Designing a nanobody against azurin

The target was azurin from Verrucomicrobiota: MKKFLLTTAVVALTTGISVADTKADAAKADVKVTITGNDQMKYDKGEIEAKAGQTIAITFKNIGALPKEAMGHNVVILKPGSDIVKFAIGGVANKAGDYLPLDPALAALVVAKTKILGPKEEETIVFKAGAAGDYPFLCTFPGHFGIMKGVLKVK

The starting nanobody, numbered sequentially along its chain, was: QVQLQESGGGLVQPGSSLRLSCAASGFDFSLFNMHWVRQAPGKGPEWVSIIMGLGGTTNYATSVKGRFSISRDNPSKTLYLQMNSLRPEDSAVYYCARPNPDGKSPDIWDIFGYRGQGTQVTVSS

The predicted pose of the binder on its target:
């Protein structure tokens, strides 16, 4: 009994607790988008559109076959005006933390994020669009952001 | 033009060590993640290791972790693979590789379209 409860509670201490809740929330989202990342270090989409205040569901799929350790991908959405290069470089040593920067000023730029996904994995994130602006998004796996980047345009 | 040239392979006994080298040219070496990929006769290719251009973090396939060590020297544009405690199942052609962002195929050799001719490692008792 405690072993099953602890497993559920431990997963809940990170981000996994809301998988079922995330699916229900995604079904209600105003904007629903699927983005893929592949073994060629490319997203299939570079632009997402939303309006201020809308709920956005992004389903990210790593459609590659290479191990996460070789070619992992995520989607990290930053506040308007964020320096993508500084953000990406700030995280390159943080393997255990999905290559997200630990510097509090950089960490505060994150609006929404997926984990680094391995091959054939997927994750859905649900978040509310903020004020109008251009929200950059990127993959933080070191070296990927030069190609794997885009913009969420909130109008 | 991207060019990669592997060297340092050979015939060795189990338990031996080898150090592979890879000379790189034709691109800004320090900015790119570099990989080792190997292929044994009659088998599909196997990813072995990565070293990041930014930050220098390394990762390894489970089959080699703890025995192999990847490193790079950015001034000389050289990638290395130190292979310790070699086993017969490590026998393969080893390729130094960089990802090819212009490919569209899930085939590993299209993904690692920038590679040399390889260097043969044979581990036999």
């Amino acid at each position: 009994m405690k072993k099953f409860l602890l497993t559920t509670a431990v997963v809940a201490l990170t981000t996994g607790i809301s998988v079922a809740d995330t699916k229900a929330d995604a079904a209600k989202a105003d904007v629903k988008v699927t983005i893929t990342g592949n073994d060629q270090m490319k997203y299939d989409k570079g632009e997402i559109e939303a309006k201020a205040g809308q709920t956005i569901a992004i389903t990210f799929k790593n459609i590659g076959a290479l191990p996460k350790e070789a070619m992992g991908h995520n989607v990290v959405i930053l506040k308007p005006g964020s320096d993508i290069v500084k953000f990406a470089i700030g995280g390159v040593a943080n393997k255990a933390g999905d290559y997200l920067p630990l510097d509090p000023a950089l960490a505060a730029l994150v609006v929404a994020k997926t984990k680094i996904l391995g091959p054939k994995e997927e994750e859905t994130i649900v978040f509310k669009a903020g004020a109008a602006g251009d929200y950059p998004f990127l993959c933080t796996f070191p070296g990927h952001f030069g190609i794997m980047k885009g913009v969420l345009k909130v109008k | 033009q991207v060019q990669l040239q592997e060297s340092g392979g050979g015939l060795v006994q189990p338990g031996s060590s080898l150090r592979l080298s890879c000379a790189a040219s034709g691109f800004d070496f320090s900015l790119f993640n570099m990989h080792w990929v190997r292929q044994a006769p009659g088998k599909g290719p196997e990813w072995v290791s990565i070293i990041m251009g930014l930050g220098g973090t390394t990762n390894y396939a489970t089959s080699v972790k703890g025995r192999f060590s990847i490193s790079r020297d950015n001034p000389s544009k050289t990638l290395y693979l130190q292979m310790n405690s070699l086993r017969p199942e490590d026998s393969a052609v080893y390729y130094c590789a960089r990802p090819n962002p212009d490919g569209k195929s899930p085939d590993i050799w299209d993904i690692f379209g920038y590679r040399g001719q390889g260097t043969q490692v044979t581990v036999s008792s």

Every structure and binding outcome described here came from computational prediction rather than measurement.

Round 1. We began with binder Asn59 to Arg, in CDR2. The asparagine lay against target Glu69, hydrogen bonding to its backbone and to target Lys95. The predicted effect was much weaker binding, so the starting design remained our reference, the best so far. The variant could not be placed reliably on azurin. A long, positive side chain probably suited neither those close hydrogen bonds nor the neighbouring lysine.

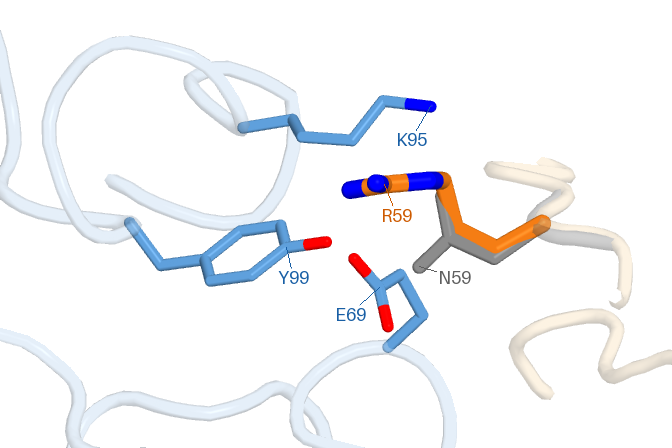
Asn59 to Arg laid onto the reference pose, with the old side chain gray, the new one orange, and target Glu69, Lys95 and Tyr99 blue. Each close-up shows one of several predicted models, with close polar atoms joined by dashes; some don't hold up in repeat predictions, and the text doesn't count them.

Round 2. Next came Met52 to Pro in CDR2, where methionine rested against target Phe141 and Pro142. Owing to this mutation, the modelled complex weakened greatly. No dependable binding arrangement emerged. Proline may have been too short to cover that hydrophobic patch, and its ring may have strained the loop.

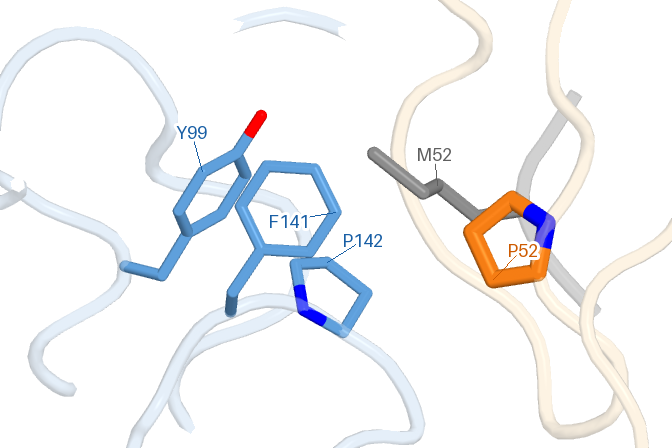
Met52 to Pro, with target Tyr99, Phe141 and Pro142.

Round 3. In CDR3, Gly103 to Tyr replaced a residue that only grazed target Gln40. With this mutation, the binder likely ranked far below the reference, and its position on azurin became uncertain. Glycine fits tight spaces and unusual backbone angles, and this loop may have needed either property.

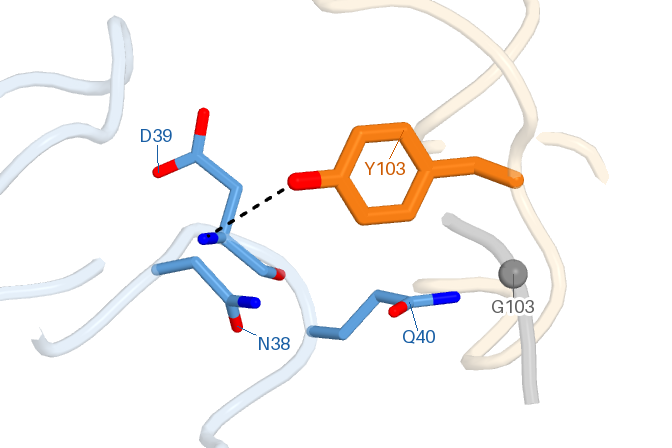
Gly103 to Tyr, with target Asn38, Asp39 and Gln40.

Round 4. Pro99 to Asp changed a CDR3 residue that leaned on target Met41. The prediction was that binding would weaken if this mutation was introduced. Aspartate still touched Met41, now joined by binder Pro101, while binder Ile108 lost its contact with target Leu66. Putting a charge against a nonpolar methionine plausibly carried a cost.

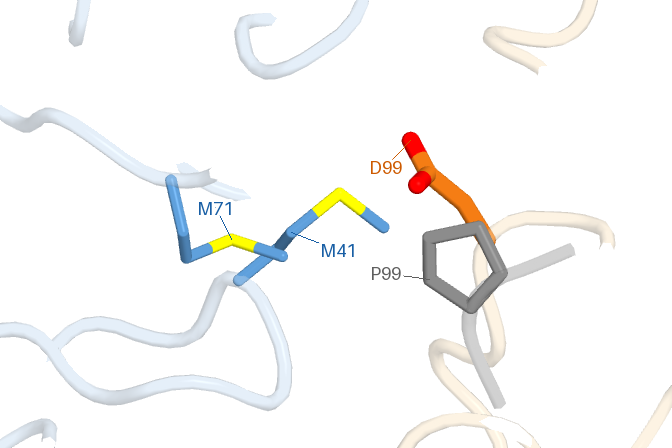
Pro99 to Asp, with target Met41 and Met71.

Round 5. The binder was changed by Pro106 to Asp, at a CDR3 position with no consistent target contact. What followed was a predicted enhancement of binding, and this variant became the reference. Aspartate found no regular partner either, so the contacts did not explain the gain.

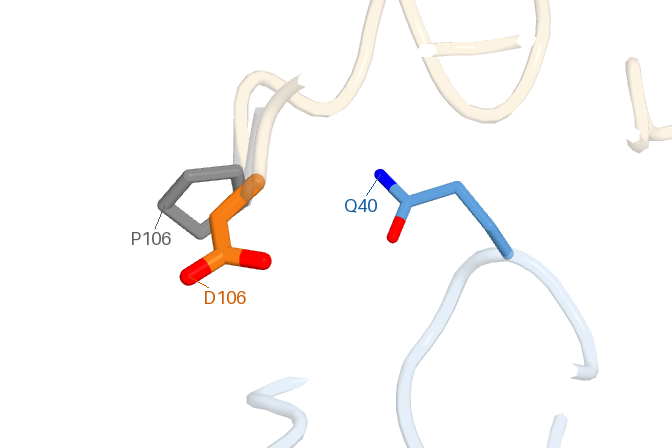
Pro106 to Asp, with target Gln40.

Round 6. Gly103 to Ala added a methyl group where the CDR3 glycine brushed target Gln40 and Lys42. In the model, this variant looked like a much worse binder than the reference. Yet alanine sat against Gln40 and hydrogen bonded to it through its own backbone. Since both a small and a large replacement had fared badly, the loop probably depended on glycine's backbone freedom.

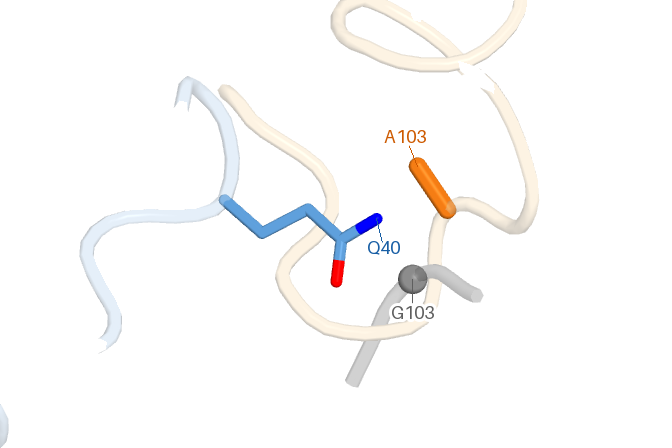
Gly103 to Ala, with target Gln40.

Round 7. Three mutations came together: Ser30 to Glu in CDR1, Met52 to Phe in CDR2, and Pro99 to Ile in CDR3. Met52 touched target Phe141 and Pro142, while Ser30 and, by now, Pro99 had no lasting contact. The computed effect was stronger binding, and all three entered the reference. Phe52 kept methionine's partners and added target Tyr99, Ile99 reached target Met71, and Glu30 remained unengaged. Elsewhere, binder Asp102 gained a salt bridge with target Lys42, and binder Ile50 eased away from Phe141. Fuller hydrophobic coverage may have helped, but this round could not assign credit to any one mutation.

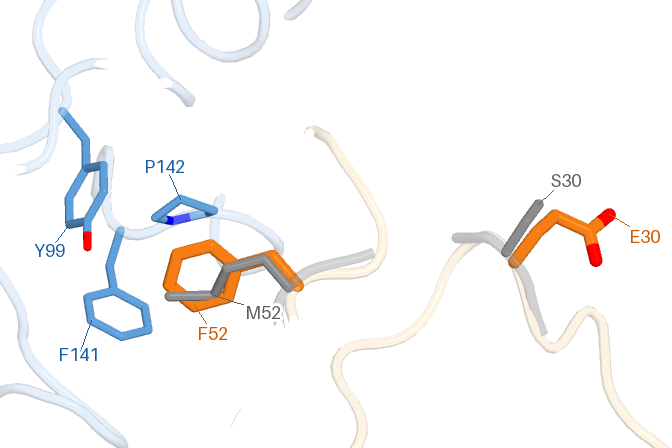
Met52 to Phe and Ser30 to Glu, with target Tyr99, Phe141 and Pro142.

Round 8. Phe112 to Arg replaced a CDR3 ring that lay against target Leu66. Owing to this mutation, the complex was predicted to weaken sharply. The variant had no trustworthy placement on the target. Leucine's side chain offers nothing to pair with a charge, so arginine presumably spoiled a useful hydrophobic contact.

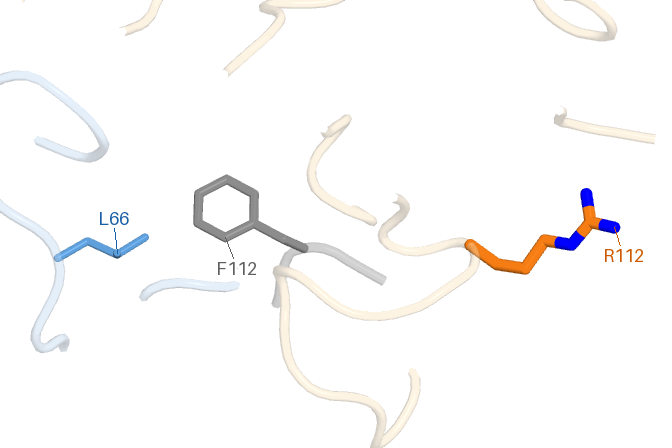
Phe112 to Arg laid onto the reference pose, with target Leu66.

Round 9. Thr57 to Gly removed a CDR2 side chain. Initially it had hydrogen bonded to the backbone of target Val92 and rested on Lys95, but now it only skimmed those residues and Ala93. With this mutation, the binder likely ranked above the reference, and it took over that role. Gly57 made no persistent contact, and the backbone of binder Thr58 lost its hydrogen bond to target Lys95. The contacts thus left the gain unexplained, although glycine may have let the loop relax.

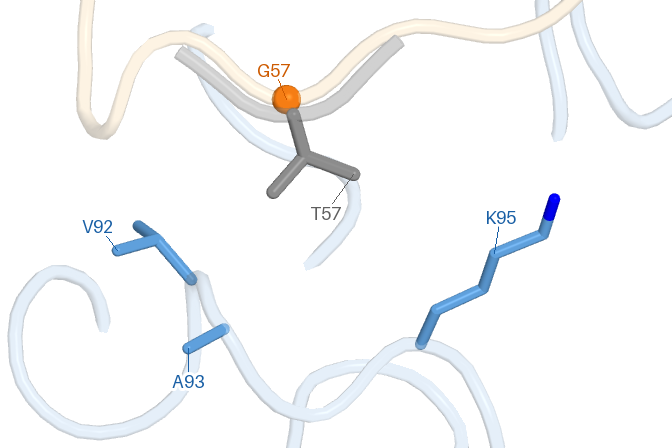
Thr57 to Gly, with target Val92, Ala93 and Lys95.

Round 10. Phe52 to Pro exchanged the CDR2 ring that spanned target Tyr99, Phe141 and Pro142. If proline was introduced here, binding was expected to weaken severely. Of those partners, Pro52 retained only Pro142, although binder Ile50 regained its contact with Phe141. As in round 2, a short, rigid residue seemed unable to cover the patch.

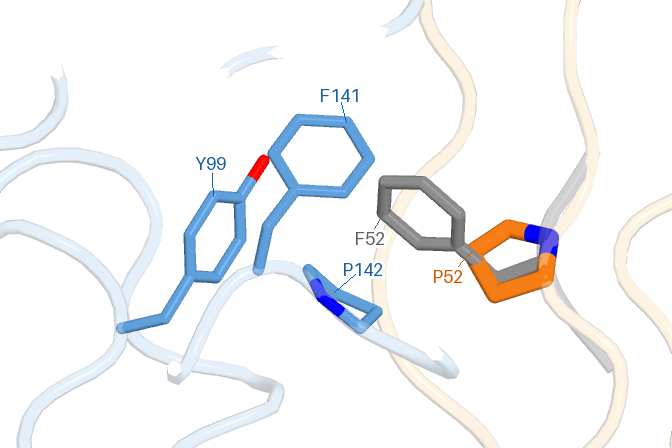
Phe52 to Pro, with target Tyr99, Phe141 and Pro142.

Round 11. The binder was changed by Ile50 to Tyr, at a CDR2 site in light contact with target Glu69, Ala70 and Phe141. What followed was a large impairment in computed binding. No convincing complex was found. The isoleucine may have occupied a space too tight for tyrosine, since light contact need not mean spare room.

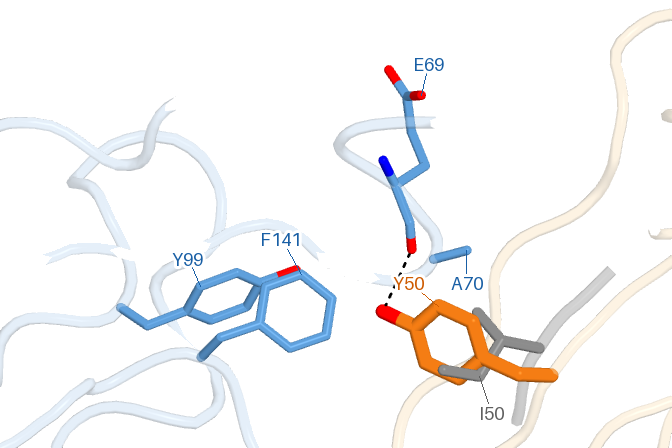
Ile50 to Tyr, with target Glu69, Ala70, Tyr99 and Phe141.

Round 12. This round combined Ile50 to Tyr and Phe52 to His in CDR2 with Ser105 to Asp in CDR3. Ile50 brushed target Glu69, Ala70 and Phe141, Phe52 covered target Tyr99, Phe141 and Pro142, and the Ser105 backbone hydrogen bonded to target Gln40. The variant looked, in prediction, like a far worse binder than the reference. Its binding geometry was unresolved. Tyr50 had been damaging alone and could have accounted for this, so we learned little about the other two mutations.

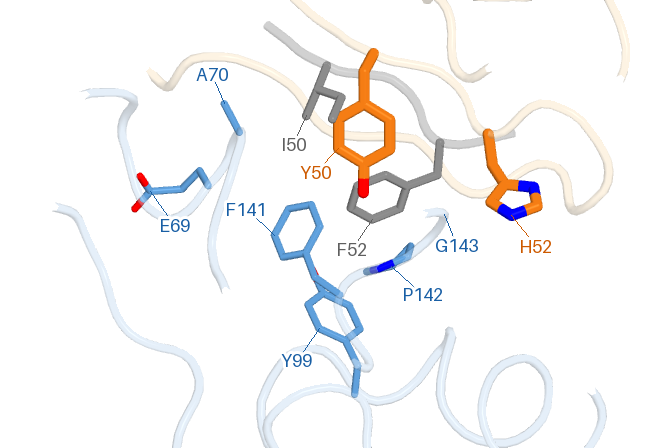
Phe52 to His and Ile50 to Tyr, with target Glu69, Ala70, Tyr99 and Phe141 through Gly143.

Round 13. Asn33 to Pro altered a CDR1 residue that hydrogen bonded to the backbone of target Pro142. The predicted effect was that binding became far weaker. Pro33 touched target Gly143, but the hydrogen bond was gone. Proline cannot donate such a bond, and a small nonpolar contact was apparently a poor substitute.

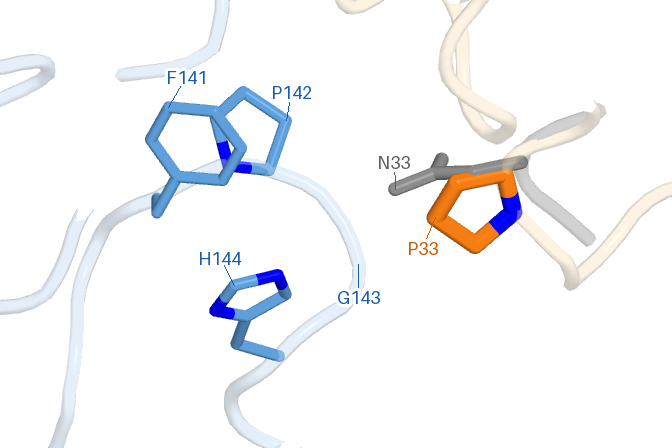
Asn33 to Pro, with target Phe141, Pro142, Gly143 and His144.

Round 14. Phe52 to Met restored the original CDR2 residue where the ring met target Tyr99, Phe141 and Pro142. Owing to this reversal, the modelled complex weakened. Methionine held Phe141 and Pro142 but lost Tyr99. This isolated one mutation from round 7 and supported phenylalanine's own contribution, probably through bridging both target aromatic rings. Proline, which covered still less, had suffered a larger loss.

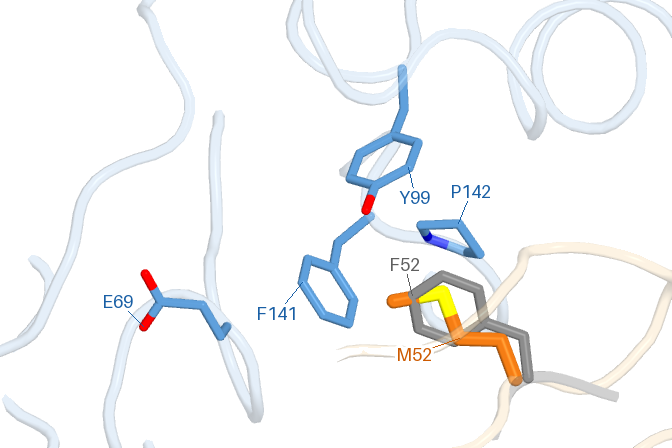
Phe52 to Met, with target Glu69, Tyr99, Phe141 and Pro142.

Round 15. Asn33 to Gly in CDR1 came with Leu54 to Ile and Gly55 to Ser in CDR2. Asn33 hydrogen bonded to the backbone of target Pro142, Leu54 rested on target Phe145, and Gly55 grazed target Val92. With these mutations, the binder likely ranked far below the reference. Ser55 settled against Val92, but neither Gly33 nor Ile54 held a steady contact. Losing both a hydrogen bond and a hydrophobic contact probably outweighed that addition, though the individual effects could not be separated.

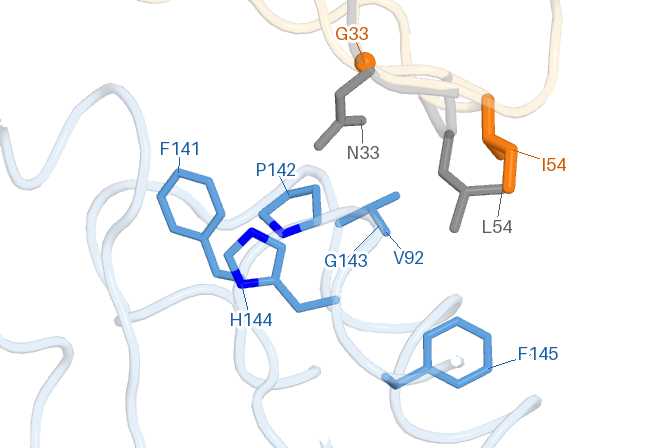
Asn33 to Gly and Leu54 to Ile, with target Val92 and Phe141 through Phe145.

Round 16. Phe52 to Ala in CDR2 was combined with Ile99 to Pro and Gly103 to Ser in CDR3. Phe52 lay across target Tyr99, Phe141 and Pro142, Ile99 touched target Met71, and the Gly103 backbone now hydrogen bonded to target Gln40. If all three were introduced, binding was predicted to weaken greatly. The variant could not be positioned with confidence. Reduced hydrophobic coverage and a less accommodating loop were both plausible causes, but neither was isolated.

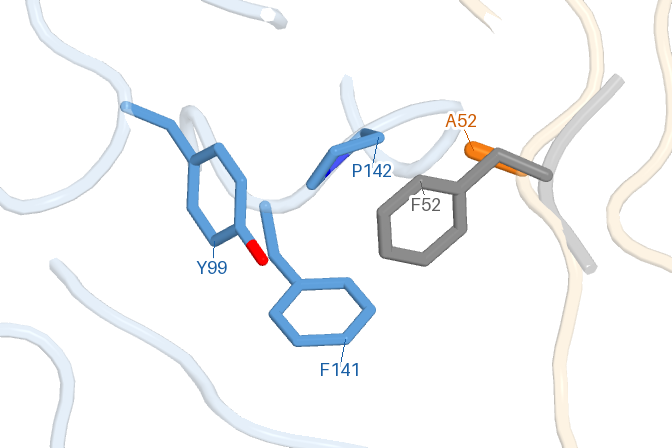
Phe52 to Ala, with target Tyr99, Phe141 and Pro142.

The best design overall came from round 9 and carried Ser30 to Glu, Met52 to Phe, Thr57 to Gly, Pro99 to Ile and Pro106 to Asp. It was predicted to bind far better than the starting nanobody, with a confidently modelled interface.

Its sequence was: QVQLQESGGGLVQPGSSLRLSCAASGFDFELFNMHWVRQAPGKGPEWVSIIFGLGGGTNYATSVKGRFSISRDNPSKTLYLQMNSLRPEDSAVYYCARINPDGKSDDIWDIFGYRGQGTQVTVSS

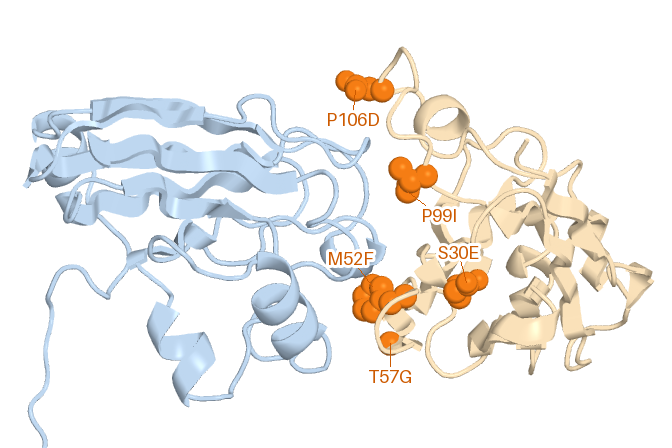
The whole final complex, with azurin pale blue, the nanobody pale orange, and side chains that differ from the start as orange spheres.

So what did this target want from a binder? The predictions favored hydrophobic side chains against a site made mostly of loops. The clearest case was binder Phe52, an aromatic ring across target Tyr99, Phe141 and Pro142, followed by Phe112 on target Leu66. Binder Leu54 on target Phe145 and Ile99 on target Met71 fitted that pattern, though neither was tested alone. Framework Trp47, never mutated, covered target Pro67, Glu69 and Ala70.

Around these, the predictions favored short, neutral hydrogen bonding side chains: binder Asn33 for the backbone of target Pro142, and Asn59 for target Glu69 and Lys95. In CDR3, the backbones of Pro101, Gly103 and Ser105 engaged target Lys42 or Gln40, and Asp102 supplied a negative charge for Lys42. Binder Gly57 and Asp106 were also preferred, despite lacking steady contacts.

The predictions argued against arginine at binder positions 59 and 112, proline at 33 and 52, tyrosine at 50, aspartate at 99, and each tested replacement of Gly103. They favored preserving the hydrophobic cover, the asparagine hydrogen bonds and that CDR3 glycine, even when a mutation offered a new contact.